Mutating a nanobody against a Uma2 family endonuclease

Target, a Uma2 family endonuclease sequence from Cyanophyceae: MIALSDKTPMSFDEFVEWYPEDAEHRYELKRGVVIEMPKPRGKHSRVAGDLAYELGSAIRQVHQPWFIPKECLLKIADDTGYEPDIVVLDAAFISDEPRWERESIITSGQSIKLAVEVVSTNWRTDYLIKMADYEAMGIPEYWILGAT

Starting binder, a 125-residue nanobody: QVQLQESGGGLVQAGGSLRLSCAASGRTYINRPVGWFRKAPGKEREFVAAINLDDGSTYYADSVKGRFAFSRDNAKNTVYLQMNSLKPEDTAVYYCVAAVIASIDYSDEREYAYWGQGTQVTVSS

Folding the sequences together gives this model.
Amino acid sequence: MIALSDKTPMSFDEFVEWYPEDAEHRYELKRGVVIEMPKPRGKHSRVAGDLAYELGSAIRQVHQPWFIPKECLLKIADDTGYEPDIVVLDAAFISDEPRWERESIITSGQSIKLAVEVVSTNWRTDYLIKMADYEAMGIPEYWILGAT
Amino acid sequence: QVQLQESGGGLVQAGGSLRLSCAASGRTYINRPVGWFRKAPGKEREFVAAINLDDGSTYYADSVKGRFAFSRDNAKNTVYLQMNSLKPEDTAVYYCVAAVIASIDYSDEREYAYWGQGTQVTVSS
């Protein structure tokens, strides 16, 4: 992960305005610092893809209006935003999401059934912070899965 | 996909016991809560019990608390429901169910993705 801002902390709204529409990379905002996410290796990409297909198939058997968006950004706090590898949303709460329709942004844990991070080896400390942030947002369930 | 196979149903006298088994097969990254619903003639399908296989938490309908208990064989992908002090009111087809995530309303059948074929339990008076 590479920090791109070393001057003044960036707000979440500034981060969204800064984020290029045709971005070649994925970014997160961690405590006001823009972090460029590394491109996934093949193993990570395959595990995440296989899991998304399995979750999607299972969700279709559930008689609830759950879905997996291709992409969405979670507003964790005014200075923090994450984009999990997979997120399961509840359409019953989407009409209450003020930034979903235009920006694909989720602001409440009530809208989220599950957040999933597929991790490469050796980054355990960073995921403890993310787990705490997901819990504080009120996300009821989150998975941290190894890609190996 | 996940396939669920029930066994252990049958005919028993009131006050007796049965042990239901639910065996899961199929490969998946997801294998979370397993539970039981039952359908009696003339009644709606109702929640019986569930277990979260990750942390061992259990949930029971009020009508079966203290009489029914889960156990599992970790070496086999099988969950057992011990049903004691059976009553004629427990007569039903029992369905094994599995959910895709753990954070659900366990009593809501709509939140379970996988369903077995059902096994008949008959309790004679």

The target site combines helical residues (L51, E54, L55, A58, Q61), loop residues (V62, H63, Q64, W66, P140) and strand residues (K113, L114, E141, W143). The nanobody meets it mainly through CDR3, with help from CDR1. Numbering runs sequentially along each chain and follows no antibody scheme.

Every structure and every effect on binding described here comes from computation, with no experiment behind it. Each step mutates the reference, meaning the best binder so far, and is compared with it.

Step 1. If I104->F, E111->K and Y112->I are made in CDR3, binding is likely to be far poorer. In the reference, binder E111 hydrogen-bonds to target Q64 and rests against Q64 and W66, while the other two residues only graze the target. The variant has no reliable pose. Charge reversal at 111 is a plausible cause, though it is not isolated.

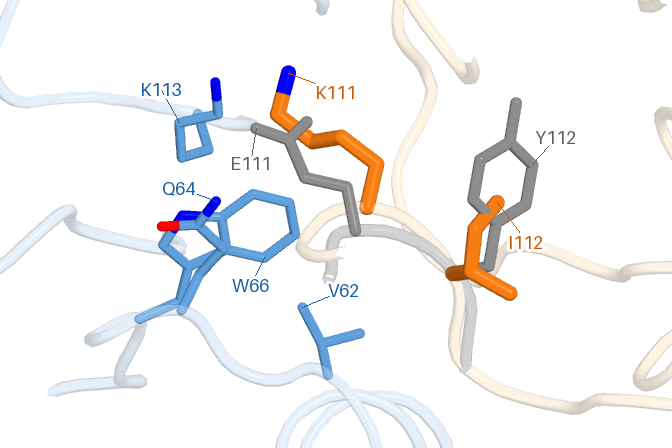
E111->K and Y112->I overlaid on the reference pose, with old side chains gray, new ones orange, and target V62, Q64, W66 and K113 blue. Only one of the repeated predictions is pictured each time, with dashes for its possible hydrogen bonds; the text counts only contacts that most of the models share.

Step 2. Judged against the reference, the R32->L, R110->S variant has a much looser predicted hold. Binder R32, in CDR1, has no persistent contact, whereas R110, in CDR3, lies against target H63 and shares a backbone hydrogen bond with it. Serine could keep that bond but offers little packing surface. The modelled complex is too uncertain to show what is lost.

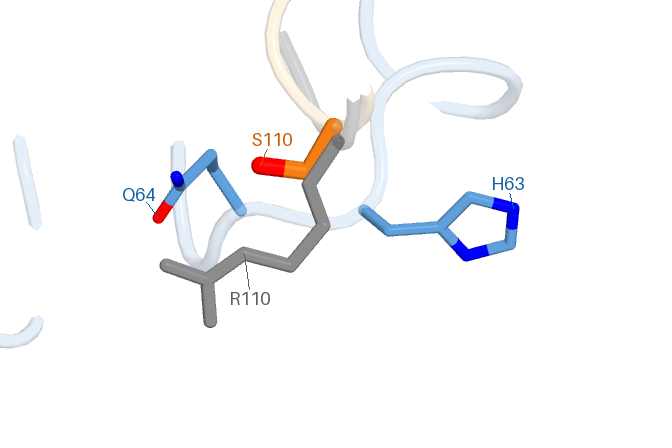
R110->S on the reference pose, beside target H63 and Q64.

Step 3. For Y29->I, V100->E and I101->L, the predicted change in binding is a large decrease. Binder Y29, in CDR1, covers target L51 and E54. In CDR3, V100 meets target A58, and I101 sits among target W66, K113 and L114. The variant cannot be placed reliably, but burying a charge at 100 or removing the ring at 29 could each be costly.

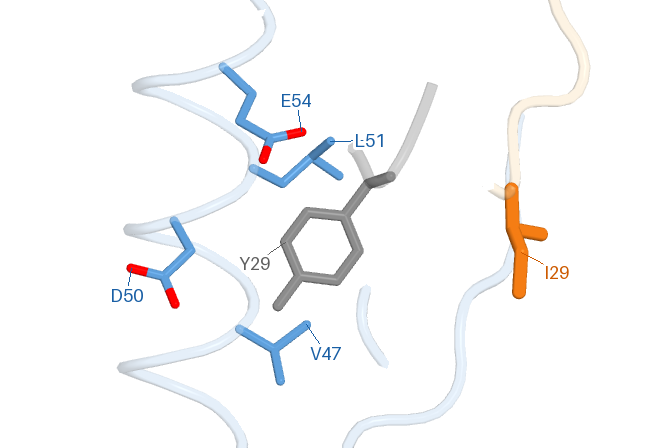
Y29->I on the reference pose, near target V47, D50, L51 and E54.

Step 4. With D108->N and R110->Y, the computed result for binding is a large loss relative to the reference. Both positions face one target loop, where binder D108 hydrogen-bonds to Q64 and binder R110 contacts H63. No dependable pose emerges. Neutralizing a hydrogen-bond acceptor and replacing a flexible chain with a ring may both disturb this fit.

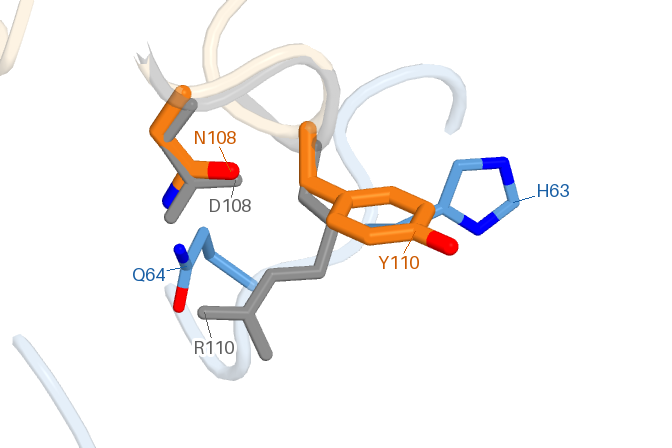
R110->Y and D108->N on the reference pose, with target H63 and Q64.

Step 5. The CDR1 pair T28->S and Y29->R is predicted to reduce affinity sharply. Binder T28 has no lasting contact, so suspicion falls on Y29, whose ring probably suits nonpolar target L51 better than a charged arginine does. The variant's own contacts are unresolved.

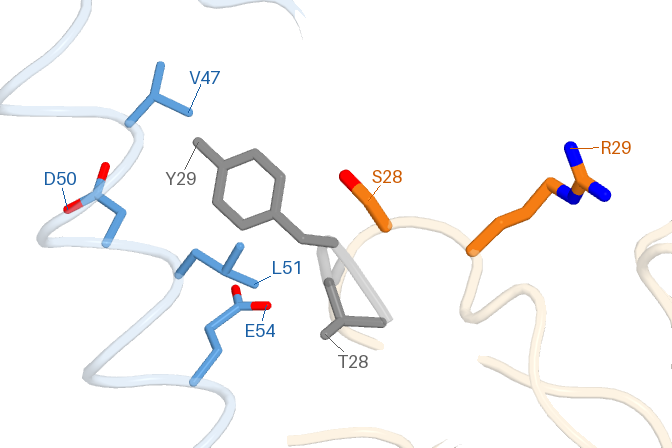
Y29->R and T28->S on the reference pose, near target V47, D50, L51 and E54.

Step 6. The R32->V, R110->N, A113->T variant is expected to bind far less strongly than the reference. Binder A113, in CDR3, sits against target A58, where a branched threonine may not fit. However, the mutations also shorten the side chain lying on target H63, and no trustworthy pose separates these explanations.

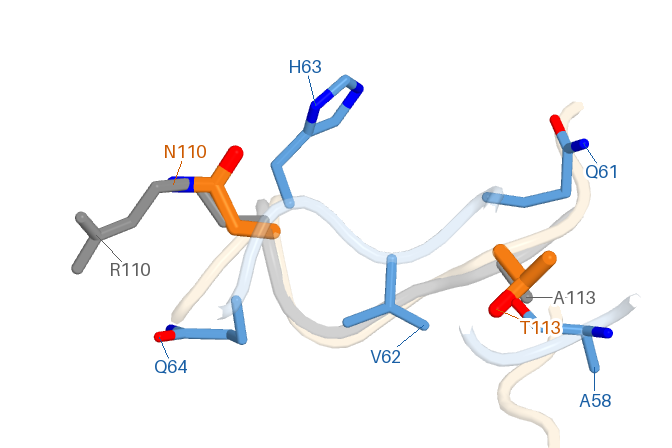
R110->N and A113->T on the reference pose, with target A58, Q61, V62, H63 and Q64.

Step 7. If I104->V and R110->S are made, binding is predicted to be much poorer. Binder I104 only brushes target W66, and valine is a modest trim. The variant's placement is uncertain, but a second loss involving S110 suggests that serine poorly replaces the long arginine beside target H63.

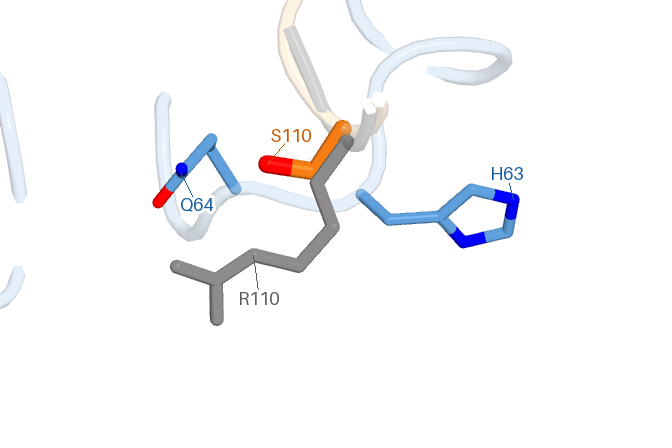
R110->S overlaid on the reference pose, with target H63 and Q64.

Step 8. Against the reference, the Y29->L, I104->K, A113->M variant has a far looser modelled hold. It removes the ring from target L51, puts a charge near target W66 and adds bulk opposite target A58. Any of these could matter, and the model settles on no clear arrangement.

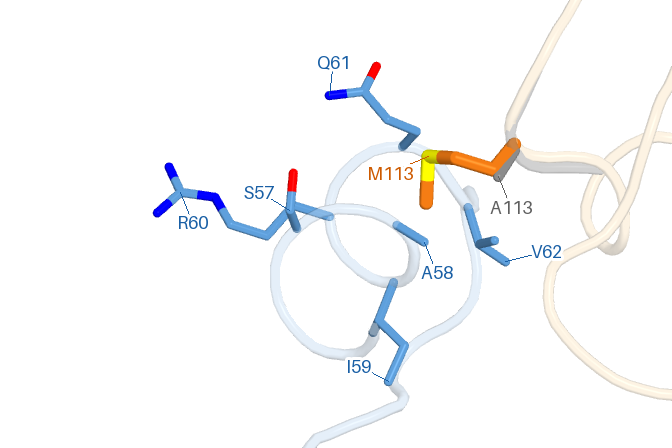
A113->M on the reference pose, alongside target S57 through V62.

Step 9. For I101->Y with A113->T, the computed binding change is a large decrease. Both mutations enlarge residues that are already packed, binder I101 against target W66, K113 and L114, and binder A113 against target A58. Crowding is a reasonable inference, although there is no reliable structure to confirm it.

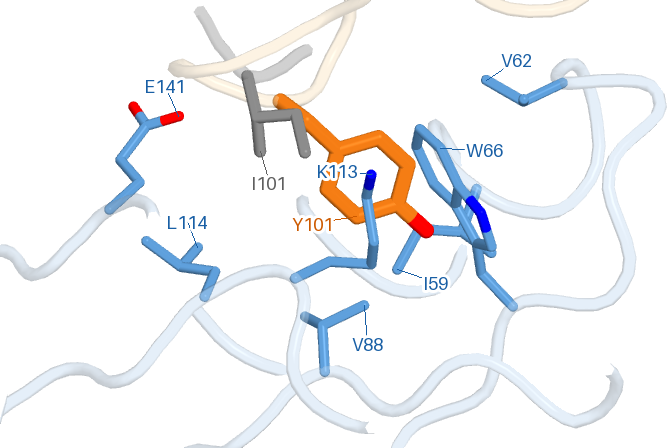
I101->Y on the reference pose, amid target residues including W66, K113, L114 and E141.

Step 10. With N31->L, I101->L and E111->D, the predicted result is a gain in binding over the reference. Binder L101 keeps the contacts with target W66, K113 and L114. The shorter D111 retains the hydrogen bond to target Q64 but gives up packing on Q64 and W66. Binder position 31, in CDR1, has no stable contact before or after. Elsewhere, binder R27 gains a salt bridge to target E54 as Y29 loses contact with it, and binder V100 reaches target L55. This resettling may explain the gain, but no single mutation can take credit. I101->L now looks an unlikely sole cause of the loss in step 3. All three mutations carry forward into the new reference.

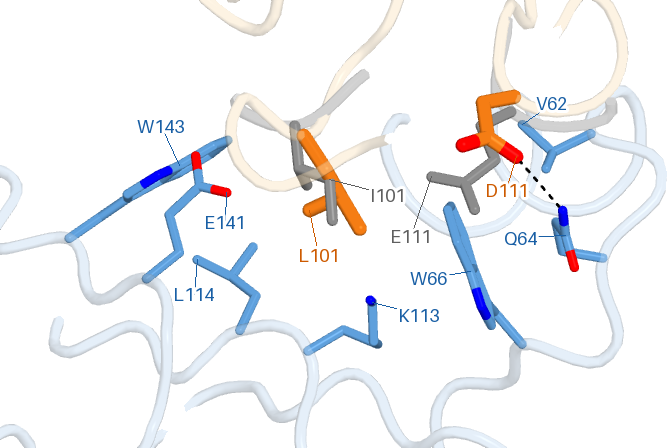
I101->L and E111->D among target residues including Q64, W66, K113 and L114.

Step 11. Together, R32->A, R110->K and A113->L are predicted to reduce affinity greatly. In this reference, binder R32 rests on target W143, a contact alanine is probably too short to make. Leucine again adds bulk at target A58, and lysine alters the partner of target H63. The new contacts cannot be assigned with confidence.

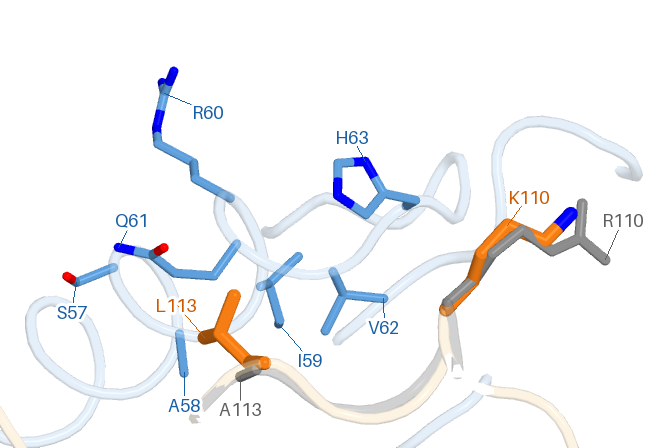
A113->L and R110->K on the reference pose, alongside target S57 through H63.

Step 12. The Y29->W, D111->Y variant is computed to bind far less strongly than the reference. Tryptophan may be too large for the place beside target L51, while tyrosine removes the carboxylate that bonds to target Q64. Without a dependable pose, either could be responsible.

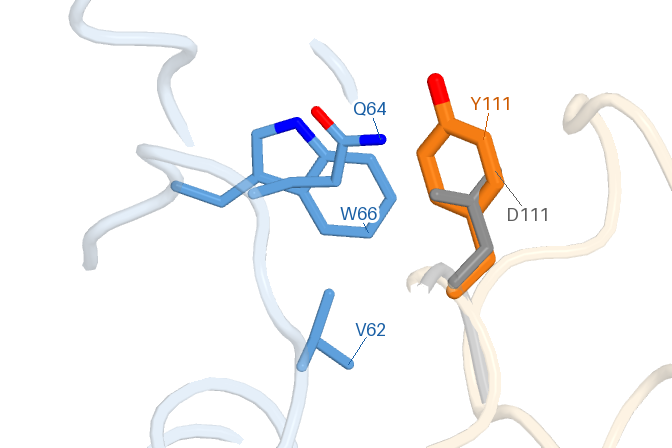
D111->Y on the reference pose, near target V62, Q64 and W66.

Step 13. If R32->K, A113->Q and Y114->F are made, binding is expected to be far poorer. Lysine keeps the charge beside target W143, and phenylalanine keeps a CDR3 ring beside target A58. Glutamine at binder 113 is the least conservative change and so the leading suspect, though the variant's position remains undefined.

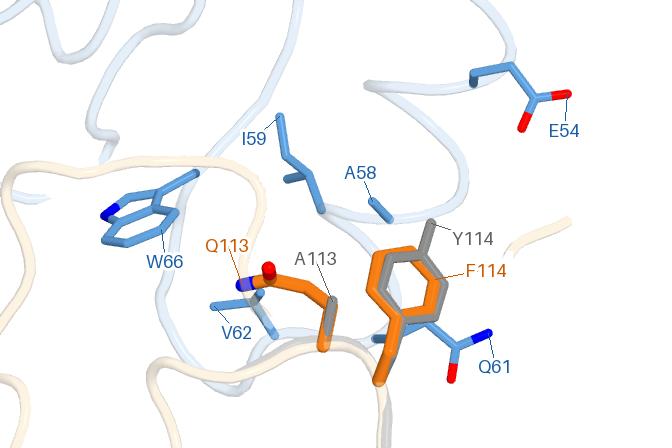
A113->Q and Y114->F on the reference pose, near target residues including E54, A58 and V62.

Step 14. Judged against the reference, R32->L, A102->L and R110->K give a much looser predicted hold. Binder A102, in CDR3, makes a backbone hydrogen bond to target E141, and a larger side chain might hinder that close approach. The residues touching target W143 and H63 change too, and no convincing pose shows which matters.

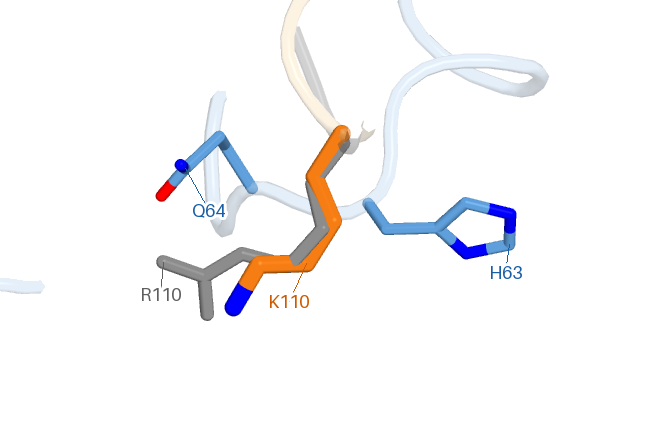
R110->K on the reference pose, beside target H63 and Q64.

Step 15. For Y106->L, R110->K and D111->Y, the predicted binding change is essentially none. Binder position 106, in CDR3, has no regular contact either way. K110 loses the bond and packing with target H63 and only skims target V62 and Q64. Y111 trades its predecessor's hydrogen bond for packing on target Q64 and W66, and binder R27 picks up target D50, so gains may offset losses. K110 and Y111 are thus tolerable in this combination, which shifts suspicion in step 12 toward Y29->W. The reference stays.

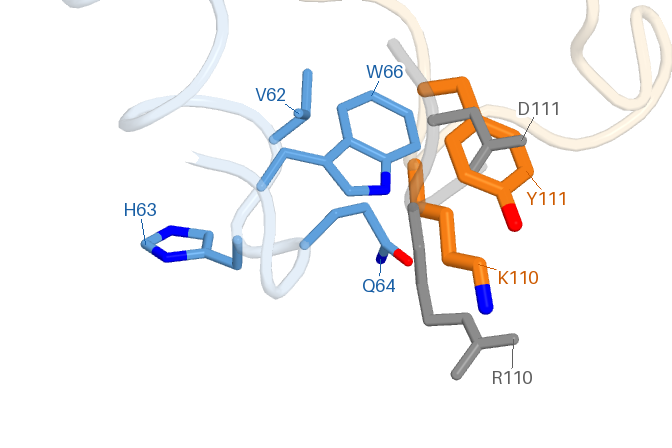
D111->Y and R110->K with target V62, H63, Q64 and W66.

Step 16. With P33->I and V34->I, the computed result is a gain in binding over the reference. Neither CDR1 position holds a contact with the target before or after, so contacts do not explain it. An indirect effect on loop shape or internal packing is possible. Both mutations are kept.

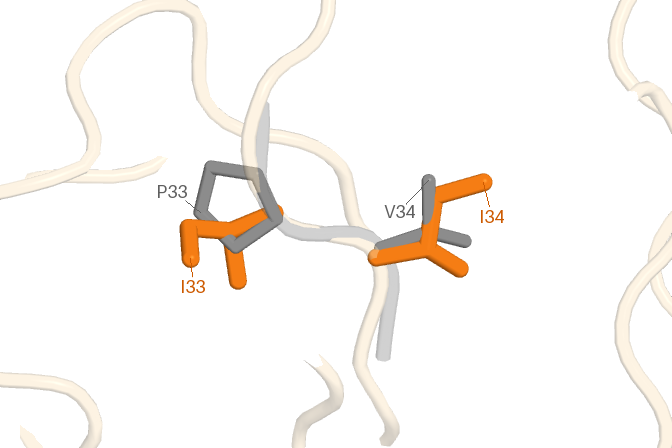
P33->I and V34->I, with no target residue close enough to draw.

The best design carries N31->L, P33->I, V34->I, I101->L and E111->D. It has a confidently modelled interface and is predicted to bind far better than the starting nanobody.

Final sequence: QVQLQESGGGLVQAGGSLRLSCAASGRTYILRIIGWFRKAPGKEREFVAAINLDDGSTYYADSVKGRFAFSRDNAKNTVYLQMNSLKPEDTAVYYCVAAVLASIDYSDERDYAYWGQGTQVTVSS

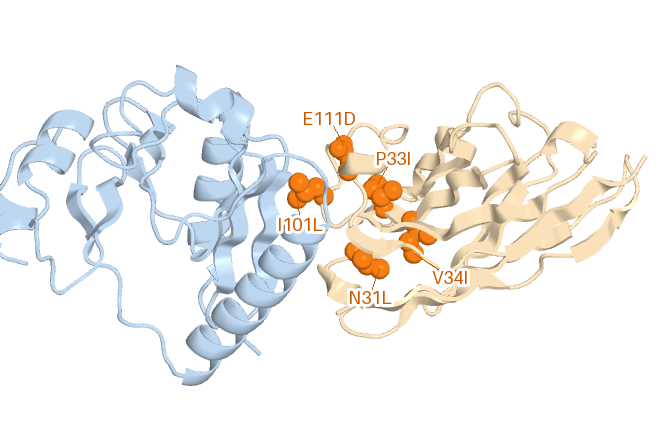
The whole final complex, with the target pale blue, the binder pale orange and side chains that differ from the start as orange spheres.

The predictions favor a binder with a compact, nonpolar CDR3 core: V100 on target L55 and A58, leucine at 101 among target W66, K113 and L114, and a small A113 with an aromatic Y114 against target A58. Polar contacts surround this core. Binder A102 and S103 make backbone hydrogen bonds to target E141, R110 pairs with the backbone of target H63, and a short acid at 111 bonds to target Q64, also touching W66 in the final model. Lysine and tyrosine at 110 and 111, together with L106, offer a comparable alternative.

In CDR1, the predictions favor a positive R27 opposite target E54, tyrosine at 29 on target L51, and the long R32 on target W143. Binder I30 ends up against target E54. Aliphatic residues at 31, 33 and 34 accompany the predicted gains without steady contacts of their own.

The models argue most consistently against enlarging binder A113 or replacing Y29 or R32. They also disfavor variants with serine, asparagine or tyrosine at 110, glutamate at 100, lysine at 111, or added bulk at 101 or 102. Each of these changes comes with other mutations, so the cautions remain inferences from combinations.